# A minibinder against bacterial deoxyuridine 5'-triphosphate nucleotidohydrolase

Target sequence: MNVEIVNKSSNPNPSYKTEGSSGLDLRASLINDIIIEPNQRVAIPTGIYLQLPEILEAQVRPRSGLALKDGITVLNTPGTIDSDYRGEISVILINLSNKSFKISNGDRIAQIVIARVEKITWDNIQILQKTERGEGGFGSTGKK

Starting binder: GMSALEKLIEYVRKSKNFVLAAGGASVTVMPEVDEEWFTIIFIDKEGDIHRFRLSKEQLLEALREFRERYGDVPDEVFAETLLELFKEKYEEVR

Modelled complex:
Amino acid sequence: MNVEIVNKSSNPNPSYKTEGSSGLDLRASLINDIIIEPNQRVAIPTGIYLQLPEILEAQVRPRSGLALKDGITVLNTPGTIDSDYRGEISVILINLSNKSFKISNGDRIAQIVIARVEKITWDNIQILQKTERGEGGFGSTGKK
Amino acid sequence: GMSALEKLIEYVRKSKNFVLAAGGASVTVMPEVDEEWFTIIFIDKEGDIHRFRLSKEQLLEALREFRERYGDVPDEVFAETLLELFKEKYEEVR
Repeated sequence: MNVEIVNKSSNPNPSYKTEGSSGLDLRASLINDIIIEPNQRVAIPTGIYLQLPEILEAQVRPRSGLALKDGITVLNTPGTIDSDYRGEISVILINLSNKSFKISNGDRIAQIVIARVEKITWDNIQILQKTERGEGGFGSTGKK
Repeated sequence: GMSALEKLIEYVRKSKNFVLAAGGASVTVMPEVDEEWFTIIFIDKEGDIHRFRLSKEQLLEALREFRERYGDVPDEVFAETLLELFKEKYEEVR
């Protein structure tokens, strides 16, 4: 499926890393390096703008390597990008480590996952049908 | 080199993005695709997010007023000082 993109960065378009990848690498678009201190959050521009079909959304998700090794994650993950959003995609990174973390132009700071969106209308009712789970949560239907 | 204010003015004129993170706060300025409007995101020292949408003209006017009122300020206070001015002049957006 084709998605229209405007890339105002000096970096390549987001791409899948492998044939089996569900996410496309998303890179920082920065003129100067920045440093994120412990517990600091910063919105990082990407230079990427999308025109998604109405049936799609984009989700900004963290890179597992950054999360595990550096304590860097996407604060609002999954960061939803609606099909009518035309602004620059930014990534809200947070540093949950005890060390400063430097970001340079072109660094892969997140990933984008494209997903179909289902839209609903509400049908207000008074009584729900019973199920095995019922009003249980948090794995109430599983054994062990 | 150039102060944070001078860089931001230059970048806005060229429709380039700008980020400053210092003193526990940050400001991110991004042009919209048409380059006539900008999204500005502040994250203050308390971690609260403040978002604004301004035309290029409005943004340059605000930066001129910042210079007149405050001159050049250290990076450590730039984002919060600019946020204070924005709160006086503009409504936050969602």

All structures and binding outcomes here were computed, and none was measured.

## Around the target's Tyr49 and Val42

The first trial was Glu32Asp, in a binder loop where the glutamate only grazed the target's Lys8 and Tyr49. It was predicted to come out ahead of the starting design and became the running best. The aspartate grazed the same residues, so the contacts did not explain the gain. Perhaps the shorter side chain suited the loop's shape.

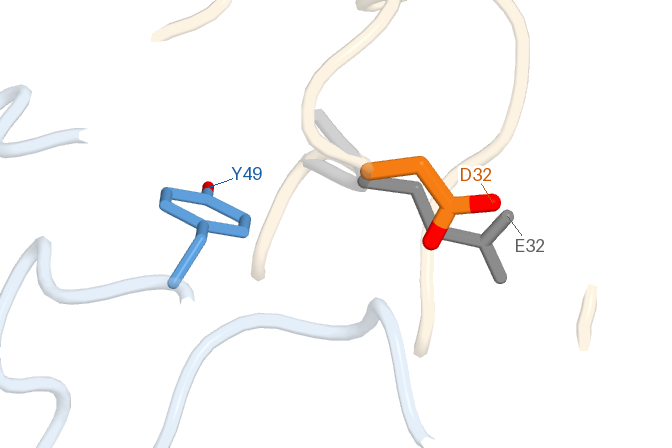
Glu32Asp beside the target's Tyr49, with the old side chain in gray, the new one in orange and target residues in blue. Dashes in these pictures mark polar contacts in a single prediction; some don't hold up in repeat predictions, and the text doesn't count them.

Next came Tyr11Ala/Ile43Val. The binder's Tyr11, on the first helix, lay against the target's Ile31, and its Ile43, on the third strand, against the target's Arg41 and Val42. The variant was modelled to bind about as before, and the running best stayed. Ala11 hardly reached Ile31 and Val43 kept only Arg41, suggesting that the lost packing was dispensable.

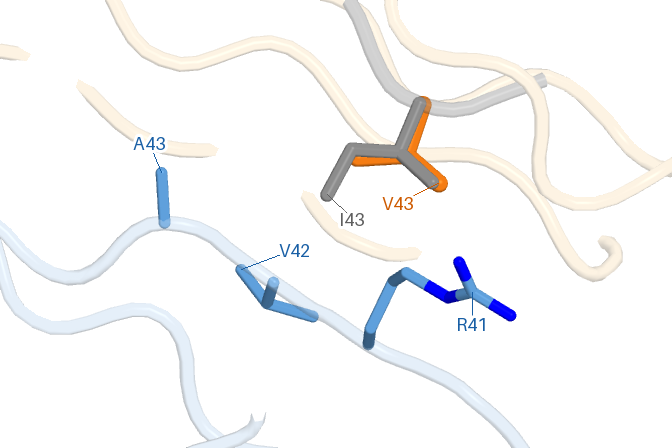
Ile43Val with the target's Arg41, Val42 and Ala43.

In Ala21Gln/Asp32Ala, the binder's first-strand Ala21 had rested on the target's Val42, while Asp32 had skimmed the target's Lys8 and Tyr49. The pair made predicted binding weaker and was dropped. Gln21 still met Val42 and added a hydrogen bond to the target's Gln40; Ala32 brushed only Tyr49. Either crowding at 21 or the missing aspartate could have outweighed that bond.

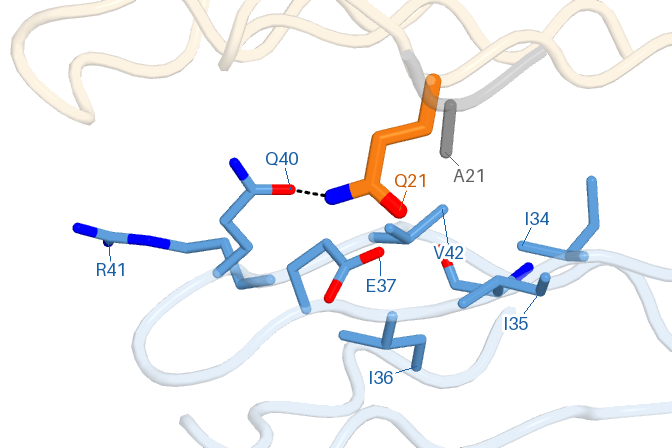
Ala21Gln among the target's Ile34, Gln40, Arg41 and Val42.

## The strands over the target's Pro45

Tyr11Arg/Val19His replaced the binder's tyrosine against the target's Ile31 and a first-strand valine nestled among the target's Leu30, Ile34 and Pro45. When introduced, the swaps severely impaired predicted binding, and they were discarded. The complex could not be modelled reliably, so there were no new contacts to read. A larger, polar histidine would plausibly fit that greasy patch badly, though the arginine may have contributed.

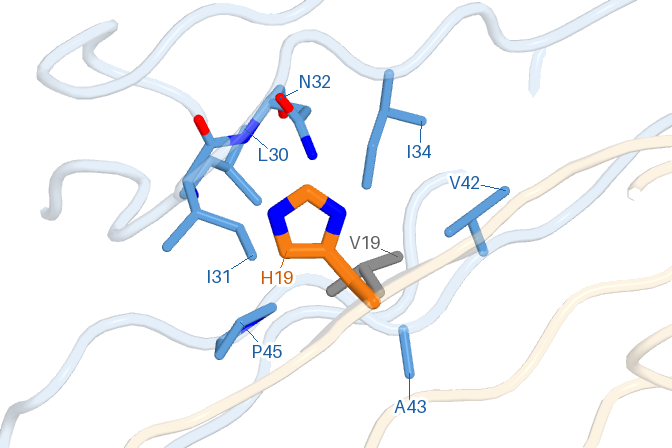
Val19His with the target's Leu30, Ile34, Pro45 and their neighbours.

Met30Arg/Ile43Lys changed the binder's second-strand methionine, which lay across the target's Pro45, Glu88 and Ser90, and its isoleucine against the target's Arg41 and Val42. With these swaps, computed binding came out far weaker than for the running best, which was retained. Again no trustworthy arrangement emerged. Both swaps put charge where hydrophobic side chains had packed, and Lys43 might also have been repelled by Arg41.

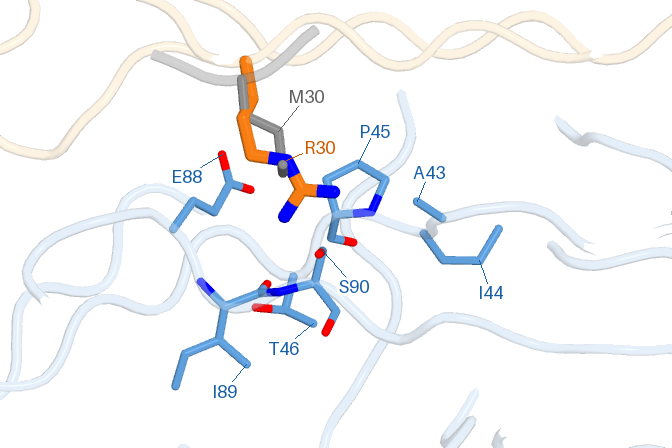
Met30Arg laid onto the earlier design's pose, near the target's Pro45, Glu88 and Ser90.

## The rim, from the target's Lys8 to Gln40

In Lys7Met/Glu35Leu, the binder's helical Lys7 had just reached the target's Asn32, and its loop residue Glu35 had formed a salt bridge with the target's Lys8. Predicted affinity turned out lower, and the pair was left behind. Met7 remained marginal, but Leu35 could not pair with Lys8, and the backbone hydrogen bond from the binder's Val33 to that lysine also vanished. Loss of this anchor was the likelier cause.

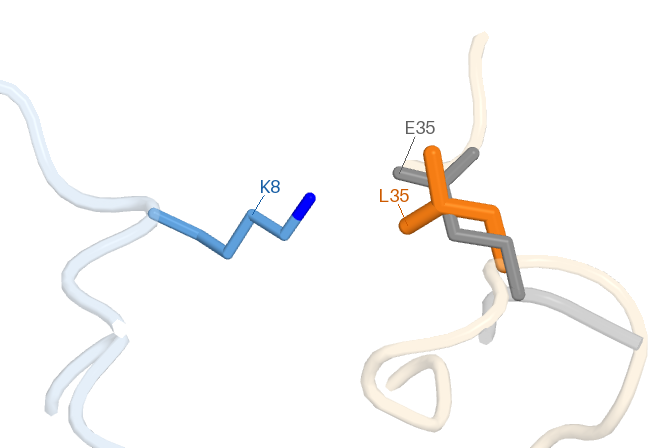
Glu35Leu beside the target's Lys8.

Tyr11Ala/Gly24Asn again removed the binder's ring from the target's Ile31, and changed a loop glycine that lightly touched the target's Gln40. It was expected to finish level with the running best and was not kept. Ala11 made little contact, and Asn24 merely skirted the target's Glu37 and Gln40. The tyrosine once more seemed unnecessary in this background.

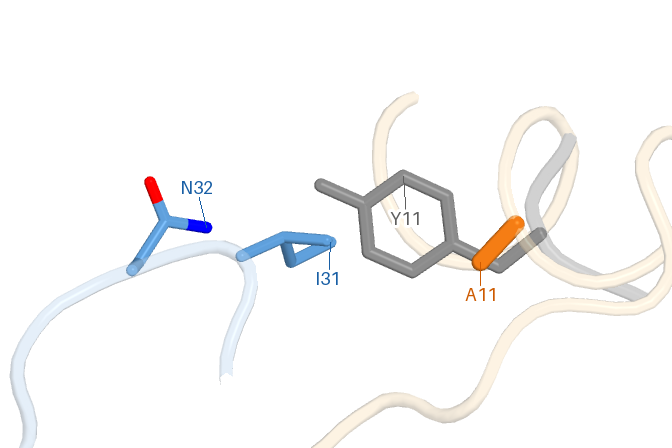
Tyr11Ala opposite the target's Ile31 and Asn32.

Ala21Arg was tried alone, at the binder's alanine on the target's Val42. The variant was modelled to bind far more loosely and was rejected. Arg21 lay against the target's Gln40 and hydrogen-bonded to it, but neither it nor the binder's Ser26 packed on Val42 any longer. Taken with the glutamine variant, this suggested that a long side chain here spoiled a close fit, and that a bond to Gln40 was poor compensation.

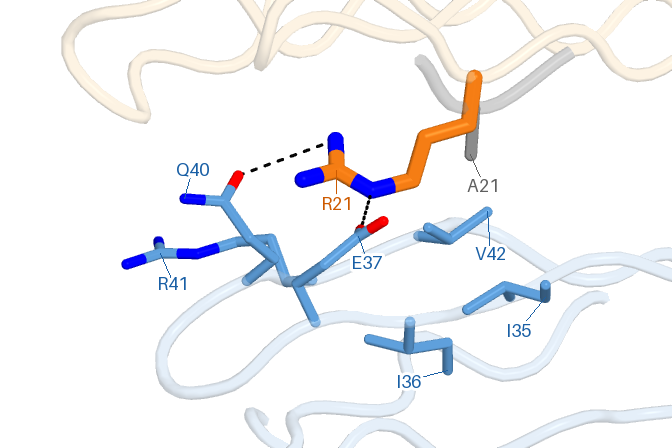
Ala21Arg near the target's Glu37, Gln40, Arg41 and Val42.

Tyr11Phe/Ile49Met altered the binder's ring on the target's Ile31 and a fourth-strand isoleucine with no lasting target contact. The pair made little difference to predicted binding, so the running best stood. Phe11 still covered Ile31 and Met49 stayed out of the interface, although the binder's Ile43 lost the target's Val42. The tyrosine hydroxyl apparently mattered little here.

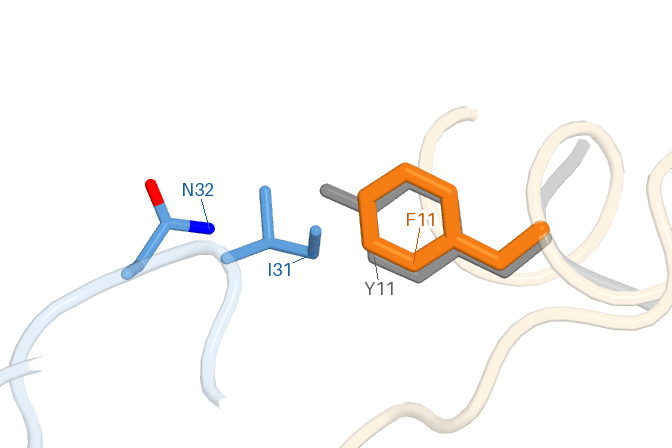
Tyr11Phe with the target's Ile31 and Asn32.

In Lys7Leu/Pro31Met, the binder's Lys7 had grazed the target's Asn32, and its Pro31, ending the second strand, had made a backbone hydrogen bond to the target's Tyr49. The swaps had essentially no effect on computed binding and were not retained. Leu7 stayed peripheral and Met31 preserved the bond, reasonably enough for a main-chain interaction. This tolerance at 7 also pointed toward Glu35Leu as the source of the earlier loss.

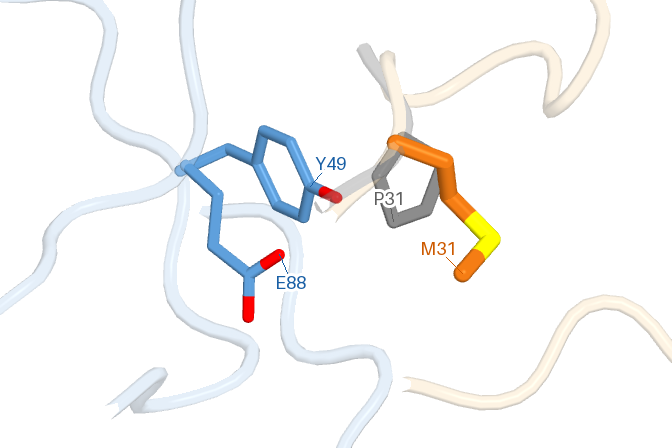
Pro31Met beside the target's Tyr49 and Glu88.

## The binder's loops and first helix

Ser15Ala/Asp48Asn involved a loop serine and a fourth-strand aspartate of the binder, neither in consistent contact with the target. With both swaps, predicted binding came out stronger, and this became the running best, still carrying Asp32. Neither new residue engaged the target steadily either, so the contacts offered no explanation. An effect on the binder's own fold or charge was possible, but could not be assigned to either swap.

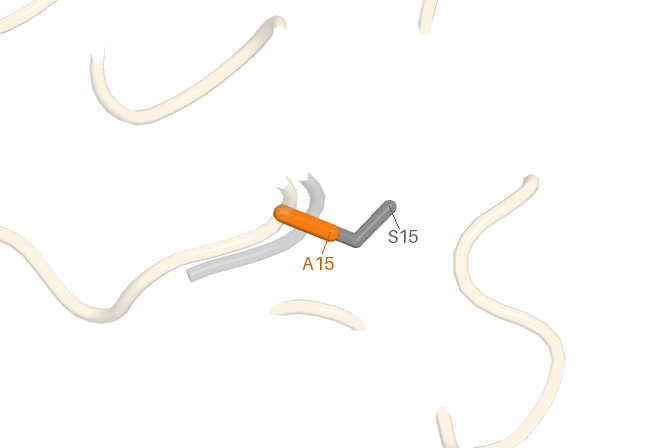
Ser15Ala, with no target residue close enough to be drawn.

Asp32Glu/Val33Leu changed adjacent binder loop residues. Asp32 had brushed the target's Tyr49, while Val33 had packed against the target's Lys8 and Tyr49 and made a backbone hydrogen bond to Lys8. Computed affinity fell, and the pair was dropped. Glu32 still brushed Tyr49; Leu33 extended the packing to the target's Val6 but lost the hydrogen bond. That loss could have mattered, as could undoing the first trial's swap.

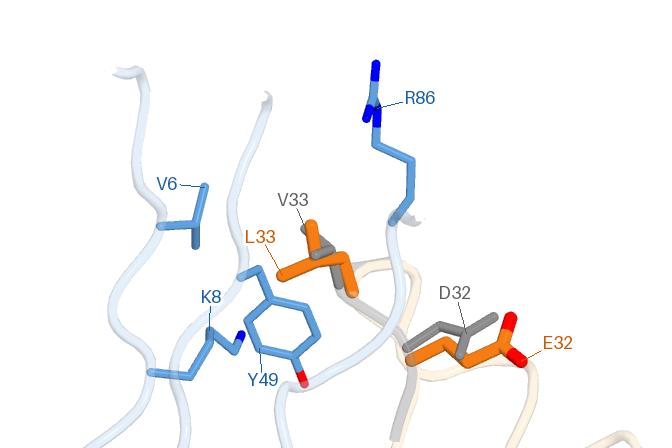
Asp32Glu/Val33Leu with the target's Val6, Lys8, Tyr49 and Arg86.

Tyr11Val/Asp32Ile followed. In this running best, the binder's Tyr11 both leaned on the target's Ile31 and hydrogen-bonded to its Asn32, and the binder's Asp32 just touched the target's Tyr49. The variant was predicted to fall far behind and was discarded. Val11 kept Ile31 without the hydrogen bond, Ile32 grazed the target's Tyr49 and Arg86, and the binder's Ala25 lost its backbone bond to the target's Gln40. Valine's poor fit to helices and the removal of the aspartate were both plausible causes.

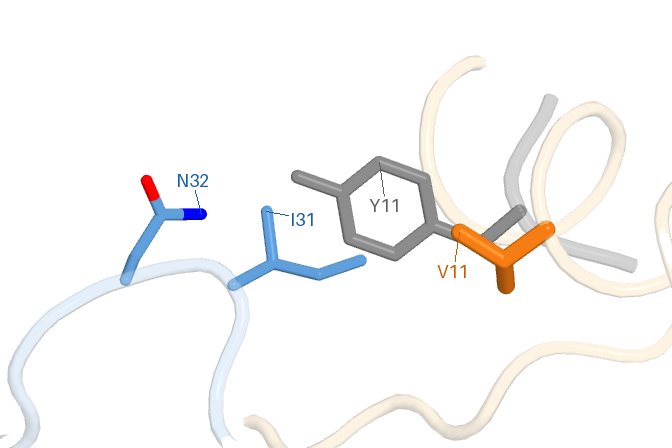
Tyr11Val facing the target's Ile31 and Asn32.

Tyr11Leu/Pro31Met replaced the same binder tyrosine, with its hold on the target's Ile31 and Asn32, and the proline whose backbone bonded to the target's Tyr49. The variant was modelled to bind more loosely and was set aside. Met31 kept its bond and Leu11 met Ile31, but the Asn32 bond disappeared, as did the binder's Lys16 contact with Ile31 and its Ala25 bond to the target's Gln40. Since Met31 had been tolerated earlier, suspicion fell on leucine, though neither swap was isolated.

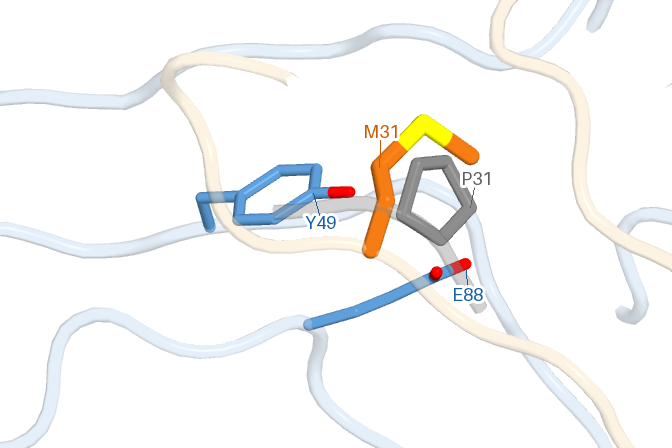
Pro31Met near the target's Tyr49 and Glu88.

Lys16Ile/Asn17Asp lay in the binder loop after the first helix. Lys16 had rested on the target's Ile31, and Asn17 had sat against the target's Pro45 while hydrogen-bonding to its Glu88. Together the swaps made predicted binding stronger, and both joined the running best. Ile16 offered Ile31 a wholly hydrophobic partner, a plausible benefit. Asp17 kept Pro45 but traded the hydrogen bond for a like charge near Glu88, which looked unfavorable. Their separate effects remained unknown.

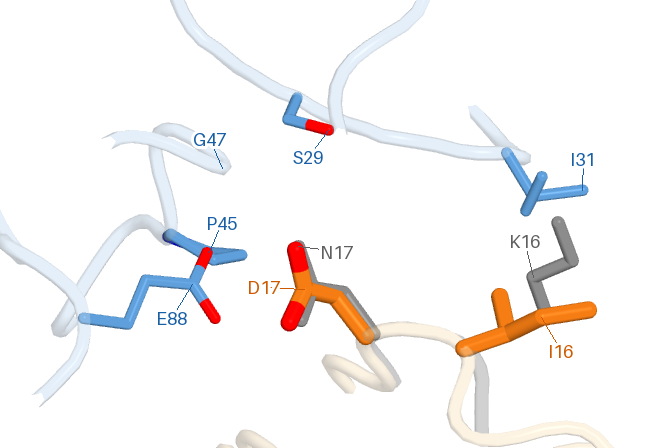
Lys16Ile/Asn17Asp with the target's Ser29, Ile31, Pro45 and Glu88.

In Tyr11Ile/Gly24Ser, the binder's tyrosine had packed against the target's Ile31, and its glycine had skimmed the target's Gln40. When introduced, the pair sharply impaired computed binding and was rejected. Ile11 still reached Ile31, while Ser24 made no lasting contact, changes too small to explain the drop. Isoleucine, branched near the backbone like valine, may have strained the helix, or serine may have disturbed the turn.

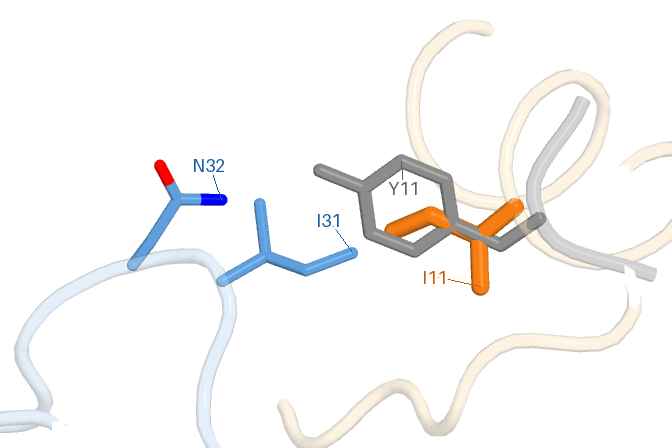
Tyr11Ile beside the target's Ile31 and Asn32.

Val33Ile enlarged the binder's loop valine, which lay on the target's Tyr49 and made a backbone hydrogen bond to its Lys8. With this swap, predicted binding came out about equal to the running best, and valine stayed. Ile33 kept both interactions and added packing against the target's Val6 and Lys8, so extra bulk here apparently bought nothing.

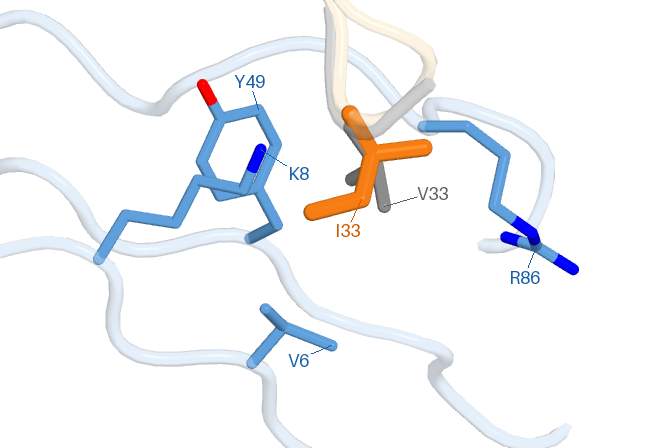
Val33Ile among the target's Val6, Lys8, Tyr49 and Arg86.

## What the target wants from a binder

The best design overall carried Ser15Ala/Lys16Ile/Asn17Asp/Glu32Asp/Asp48Asn. It was predicted to bind far better than the start, with a confidently modelled interface.

Final binder: GMSALEKLIEYVRKAIDFVLAAGGASVTVMPDVDEEWFTIIFIDKEGNIHRFRLSKEQLLEALREFRERYGDVPDEVFAETLLELFKEKYEEVR

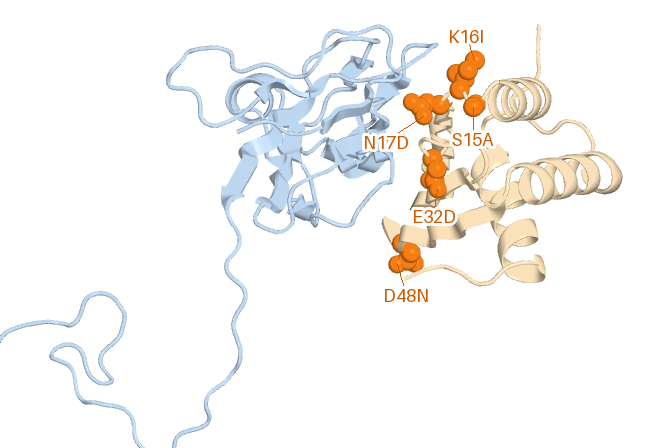
The whole final complex, with the target in pale blue, the binder in pale orange and the side chains that differ from the start as orange spheres.

The predictions favored a close, largely hydrophobic fit against the target's strands. On the binder, that meant a compact nonpolar Val19 against the target's Leu30, Ile34 and Pro45, a small Ala21 on its Val42, and Met30 across its Pro45. Binder position 43, beside the target's Arg41, tolerated valine as well as isoleucine. The binder's Ser26, Thr28, Ile41 and Gly47 also lined this surface but were never varied.

At the rim, the predictions favored an acidic binder residue at 35 for the target's Lys8, valine or isoleucine at 33 with its backbone bond intact, and aspartate at 32. Facing the target's Ile31, they favored Ile16, tested only together with Asp17, and retaining Tyr11, although phenylalanine and alanine were tolerated at 11 in an earlier background. Ala15 and Asn48 helped as a pair without steady target contact.

The clearest thing to avoid was a long side chain at binder position 21. Polar or charged replacements at 19, 30 and 43, and valine, isoleucine or leucine at 11, were also disfavored, though only ever in paired swaps. Added contacts alone did not bring stronger predicted binding.